Designing a minibinder against CutA

The target is the divalent-cation tolerance protein CutA from a Gammaproteobacteria bacterium.

Target sequence: MSSADDIQIVFCTVPDPDSGQRIASHLVEYRLAACVNLIPEIKSVYRWKGEICTDSESLLMIKSRVADYKDLESTLCRLHPYELPEIIAVPLTNGLSAYLDWVRSIKNEAP

Starting binder sequence: SNAGEKARIRRMFREFKRLYGQVHDLVLADLEANGGNSPAADRGFATLRKIASRFREAKREFKKGNLDAARRMMADLIAQLQALL

Modelled complex:
Amino acid sequence: MSSADDIQIVFCTVPDPDSGQRIASHLVEYRLAACVNLIPEIKSVYRWKGEICTDSESLLMIKSRVADYKDLESTLCRLHPYELPEIIAVPLTNGLSAYLDWVRSIKNEAP
Amino acid sequence: SNAGEKARIRRMFREFKRLYGQVHDLVLADLEANGGNSPAADRGFATLRKIASRFREAKREFKKGNLDAARRMMADLIAQLQALL
Repeated sequence: MSSADDIQIVFCTVPDPDSGQRIASHLVEYRLAACVNLIPEIKSVYRWKGEICTDSESLLMIKSRVADYKDLESTLCRLHPYELPEIIAVPLTNGLSAYLDWVRSIKNEAP
Repeated sequence: SNAGEKARIRRMFREFKRLYGQVHDLVLADLEANGGNSPAADRGFATLRKIASRFREAKREFKKGNLDAARRMMADLIAQLQALL
């Protein structure tokens, strides 16, 4: 199996595509993510204060190094519109080697 | 009409998002101008989170059909964002 466990996908729900774009652009600009996919429309279904809620939201799929998680999380919490943002991470098990190398290199690239 | 009021409130949602983004950009610019260490920017983000929380509540009132409540909440939120610009 590929040794891709130093790279993660972080999922972060945002209230709308504009919020998602602002946050995604910041993460890439500050080299906290190599790439962010913005999924512009999702339905979020959850229980809140005794009611089942359904919201239309957007989802960020963030490709980053595991080593950057703490800074990534802190930045997301700082910029995010919600007091309790959804931020969850999964490690990769496999990936195209050249792509993974590109993700690993984000802090070493010139501006 | 009910349909007319819903259309008005949806326009207020769009205006809110536009203004929210503008204020967020100002707060972020202040943070960047201070090298990522700005208590004022952090207070600005905290204020924006309170506004966003109330926006979420207004959207829930709208979905419940409580259109007068949603409209009044949105008018207040838009005024708050305008005052921050």

All complexes here are computed models, and the binding outcomes drawn from them are predictions, not measurements.

The first round puts arginine in place of Lys17, in the binder's first helix, and comes out ahead in the prediction. The lysine has no consistent partner, whereas the arginine rests against the target's Asp16 and forms a salt bridge with its Asp18. These contacts alone do not establish that charge pairing causes the gain. The Arg17 design becomes the incumbent, the best so far and the base for further changes.

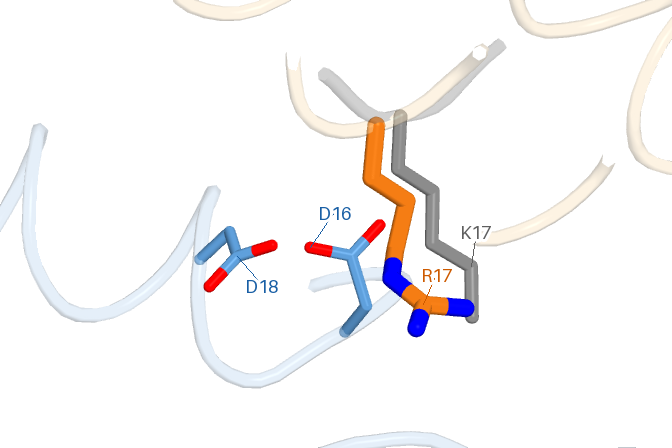
Arginine (orange) in place of the binder's Lys17 (gray), with target residues Asp16 and Asp18 in blue. These views use one predicted model apiece and draw its polar contacts as dashes; the text counts only contacts that most of the models share.

With asparagine in place of Arg49, in the binder's second helix, predicted affinity decreases sharply. The arginine hydrogen-bonds to the target backbone at Arg78 and lies along Pro81, Tyr82 and Glu83. The variant has no reliably modelled binding position, perhaps because a short, neutral side chain cannot span this site. Arg49 stays.

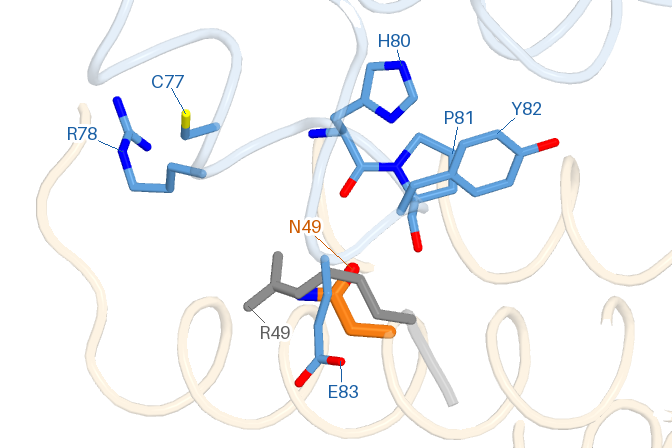
Asparagine in place of Arg49, with target residues Cys77, Arg78 and His80 through Glu83.

Threonine in place of Phe45, a turn earlier on the same helix, is predicted to be severely damaging. The phenylalanine sits against the target's Arg78 and Leu79, and with threonine the binder's placement becomes uncertain. A small, polar side chain probably cannot cover the same surface as the ring. The incumbent stands.

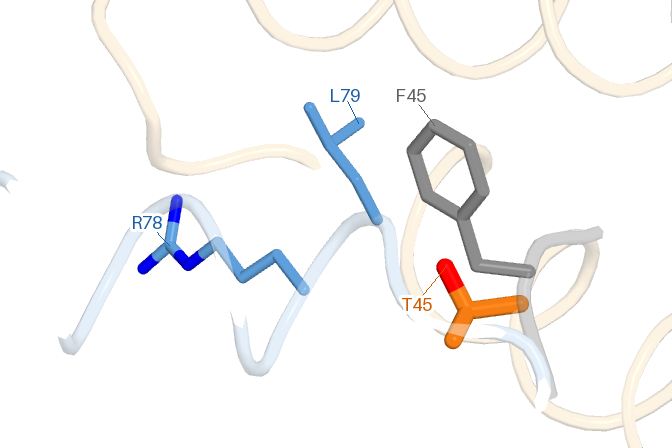
Threonine in place of Phe45, beside the target's Arg78 and Leu79.

Next comes lysine in place of Arg56, also in the binder's second helix, and predicted affinity is essentially unchanged. The arginine leans on the target's Tyr82, while the lysine forms a salt bridge with the target's Asp55. One interaction may offset the other, and the incumbent keeps its arginine.

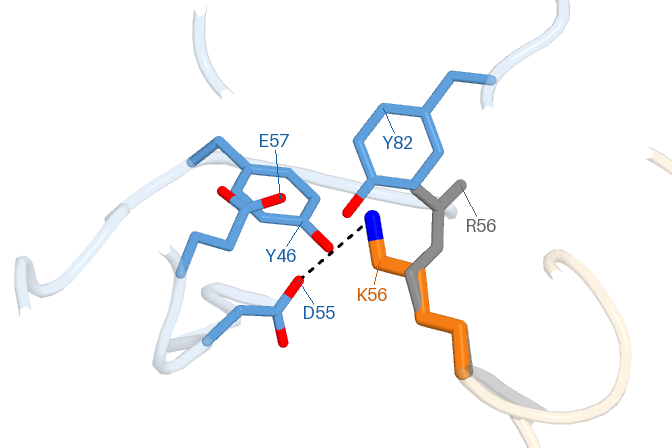
Lysine in place of Arg56, with the target's Tyr46, Asp55, Glu57 and Tyr82.

Alanine in place of Gly21, in the binder's first helix, is computed to be unfavorable. Glycine only grazes the target's Arg22. Alanine presses against it and hydrogen-bonds to it through the backbone, while the binder's His24 gains a hydrogen bond and its Asp25 a salt bridge to the same arginine. These added contacts do not explain the setback. Gly21 remains.

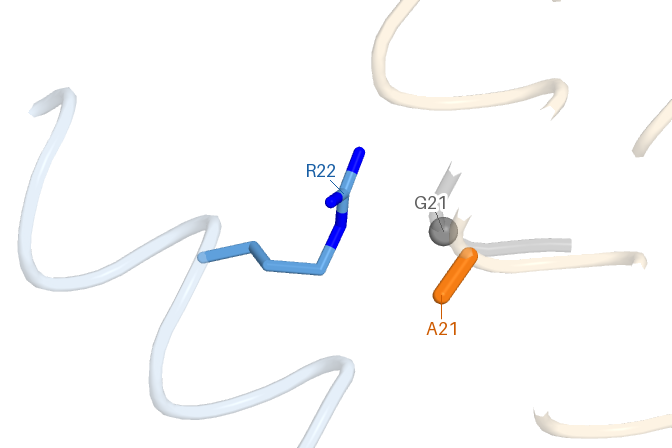
Alanine in place of Gly21, next to the target's Arg22.

A turn further along, lysine in place of the binder's Asp25 comes out far behind in the prediction. The aspartate hardly meets the target's Arg22, but the lysine lies against it, bringing like charges together. Other contacts shift too. The binder's His24 gains a hydrogen bond to that arginine, its Leu28 meets the target's Leu79, and its Glu32 moves a hydrogen bond from the target's Tyr30 to His26. The binder's Arg17 and Ala52 lose their packing against the target's Asp16 and Pro81, respectively. Repulsion may be unsettling the fit, and the change is dropped.

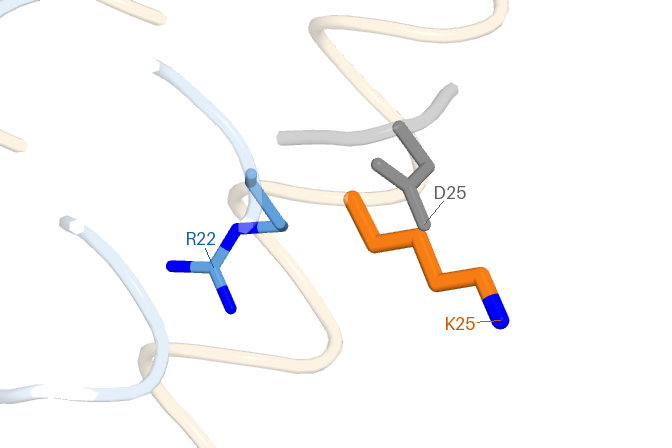
Lysine in place of Asp25, next to the target's Arg22.

Tyrosine in place of the binder's Arg49 is computed to be highly unfavorable. No dependable arrangement of the complex emerges to replace the arginine's hold on the target's Arg78 backbone and Pro81 to Glu83 loop. Bulk alone seems insufficient, as a rigid, neutral ring lacks both the flexibility and the charge of arginine. Arg49 is retained.

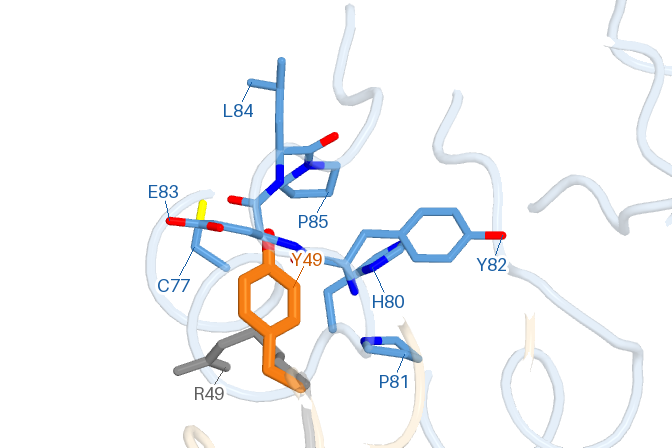
Tyrosine in place of Arg49, laid onto the incumbent's pose, with target residues Cys77 and His80 through Pro85.

With tyrosine in place of Ala52, in the binder's second helix, predicted affinity increases. Alanine reaches only the target's Pro81, while tyrosine also meets its Pro15 and Tyr82. Aromatic rings often stack well against proline, and bridging these target loops plausibly accounts for the gain. Elsewhere, the binder's Lys63 gains a salt bridge to the target's Asp55, and the binder's Arg60 loses a hydrogen bond to the target's Tyr46. Tyr52 joins the incumbent.

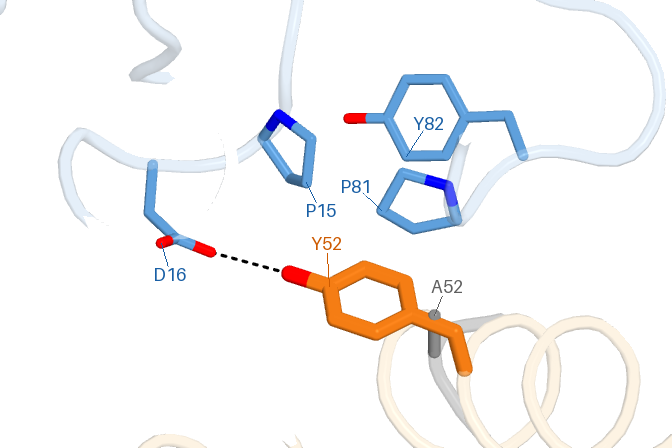
Tyrosine in place of Ala52, with the target's Pro15, Asp16, Pro81 and Tyr82.

Tryptophan in place of Asp42, early in the binder's second helix, is predicted to be very damaging. The aspartate forms a salt bridge with the target's Arg78. Tryptophan rests against that arginine without offering an opposite charge, and the binder also loses Leu31's packing and Gly36's backbone hydrogen bond to it. This suggests that the aspartate holds the arginine where other binder residues can reach it. Asp42 stays.

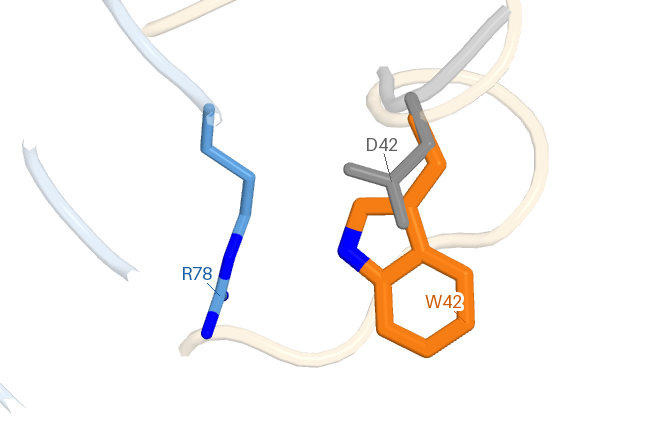
Tryptophan in place of Asp42, beside the target's Arg78.

Isoleucine in place of the binder's Phase 2-helix residue Phe45 comes out far behind in the prediction. Without the ring against the target's Arg78 and Leu79, the model again finds no convincing way to seat the binder. Being hydrophobic is apparently not enough: isoleucine, like threonine, branches near the backbone and lacks a broad, flat face. The phenylalanine is kept.

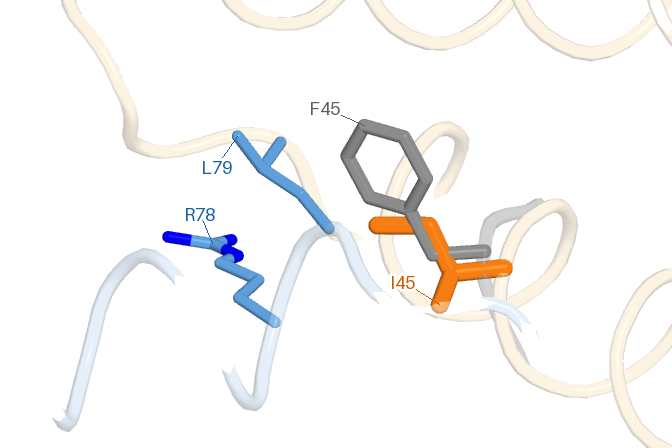
Isoleucine in place of Phe45, with the target's Arg78 and Leu79.

Lysine in place of the binder's Arg49 is predicted to be tolerated, about level with the incumbent. Here the arginine hydrogen-bonds to the target backbone at Cys77 and Arg78. Lysine bonds to it at Cys77 and His80, and still lies along the target's Tyr82 and Glu83, though no longer Pro81. Set beside asparagine and tyrosine, this points to a need for a long, flexible, positive side chain that can reach backbone oxygens at the end of a target helix. The change is not carried forward.

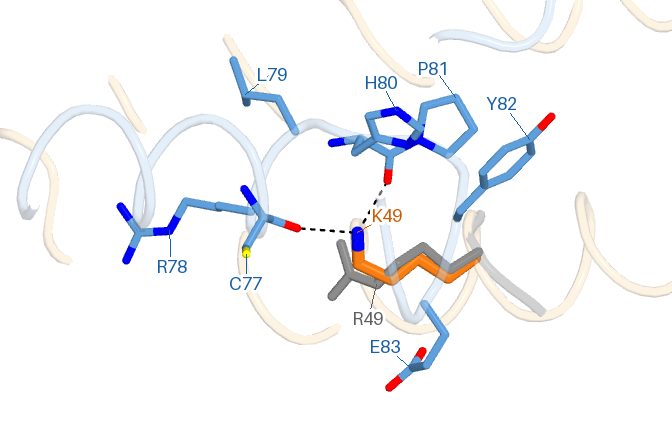
Lysine in place of Arg49, with target residues Cys77 through Glu83.

With glutamate in place of His24, in the binder's first helix, predicted affinity decreases. Both residues sit against the target's Arg22, but glutamate forms a salt bridge with it and gives up histidine's hydrogen bond to the target's Leu79 backbone. That bond may be worth more than the new charge pair, and a charged glutamate has no side-chain hydrogen to donate. His24 remains.

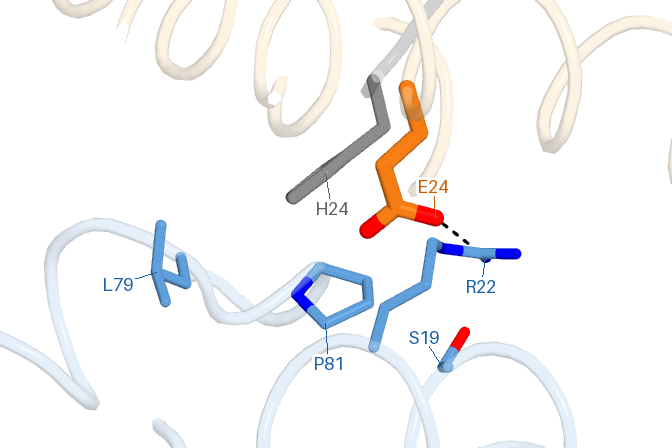
Glutamate in place of His24, with the target's Ser19, Arg22, Leu79 and Pro81.

Leucine in place of the binder's Arg17 comes out roughly even in the prediction. In this comparison, each side chain merely brushes the target's Asp16. A positive charge therefore seems dispensable here, which leaves the first round's gain without a clear explanation. The incumbent keeps Arg17.

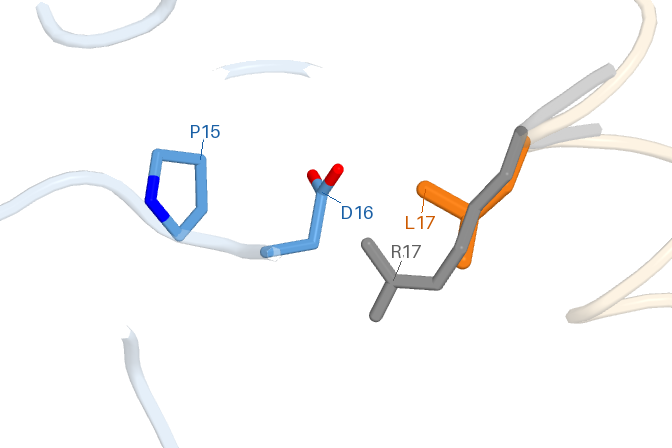
Leucine in place of Arg17, near the target's Pro15 and Asp16.

Leucine in place of Gly36, in the loop between the binder's first and second helices, is computed to be favorable. The backbone hydrogen bond to the target's Arg78 survives, and the new side chain settles against the target's Tyr30. The likely benefit is added hydrophobic contact with the existing bond intact. Leu36 enters the incumbent.

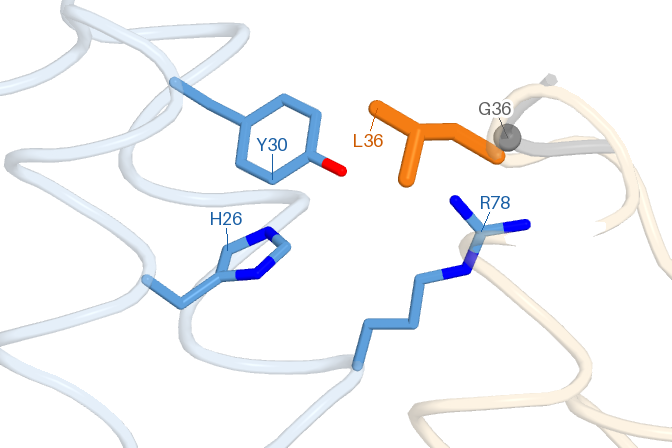
Leucine in place of Gly36, with the target's His26, Tyr30 and Arg78.

Arginine in place of Glu32, in the binder's first helix, leaves predicted affinity about where it is. Both residues hydrogen-bond to the target's His26 and lean on its Tyr30. Glutamate sits near the like-charged Glu29 of the target, and arginine turns that encounter into a salt bridge. The contacts do not reveal why this brings no gain, and Glu32 stays.

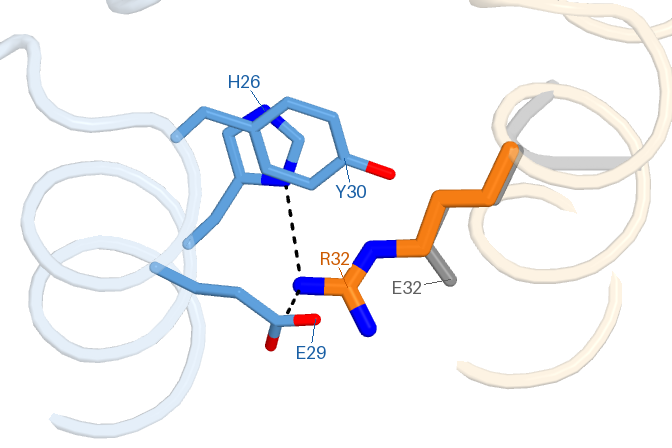
Arginine in place of Glu32, with the target's His26, Glu29 and Tyr30.

Tryptophan in place of the binder's Asp42 comes up again, now alongside Leu36, and is computed to be strongly unfavorable. The change removes the salt bridge to the target's Arg78, and this time the binder cannot be placed with any certainty. The loop leucine apparently cannot compensate, so the incumbent stands.

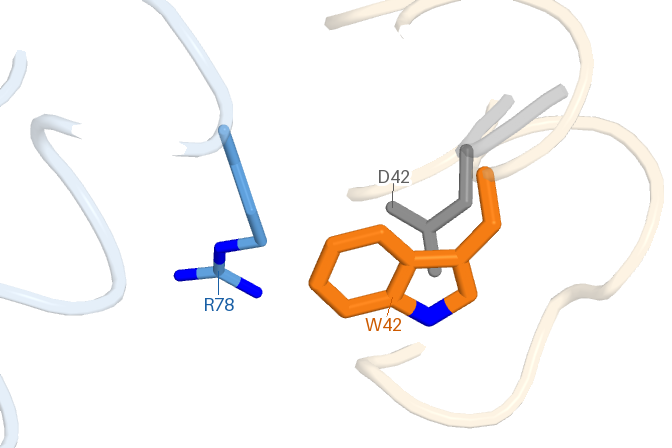
Tryptophan in place of Asp42, shown with the target's Arg78.

The best design overall carries arginine in place of Lys17, leucine in place of Gly36 and tyrosine in place of Ala52. It comes out far ahead of the starting binder in the prediction, and its interface is modelled with confidence.

Final binder sequence: SNAGEKARIRRMFREFRRLYGQVHDLVLADLEANGLNSPAADRGFATLRKIYSRFREAKREFKKGNLDAARRMMADLIAQLQALL

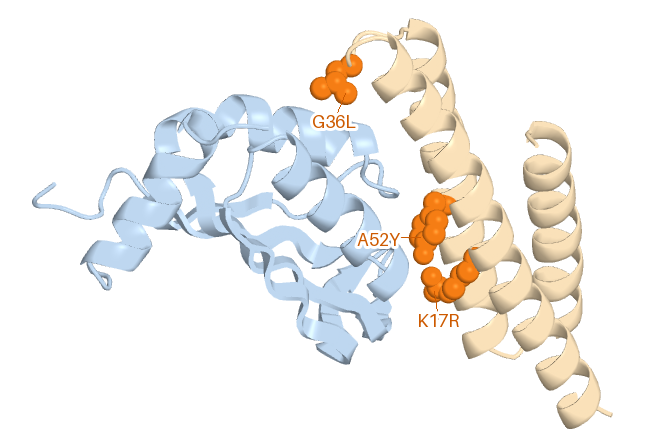
The whole final complex, with the target in pale blue, the binder in pale orange and the side chains that differ from the start as orange spheres.

The predictions favor a binder built around the target's Cys77 to Glu83 stretch, where a helix runs into a loop. On the binder, that means an aspartate at position 42 to pair with the target's Arg78, and a phenylalanine ring at 45 to cover the target's Arg78 and Leu79. Binder position 49 needs a long, positive side chain, either arginine or lysine, to reach the target backbone, which histidine at 24 also engages. Around this core, the predictions reward tyrosine at binder position 52 against the target's Pro15, Pro81 and Tyr82, and leucine at 36 against the target's Tyr30.

Binder positions 17, 32 and 56 look more forgiving, and a new salt bridge is no guarantee of higher predicted affinity. The binder changes to avoid are tryptophan at 42, threonine or isoleucine at 45, asparagine or tyrosine at 49 and, near the target's Arg22, alanine at 21, glutamate at 24 and especially lysine at 25.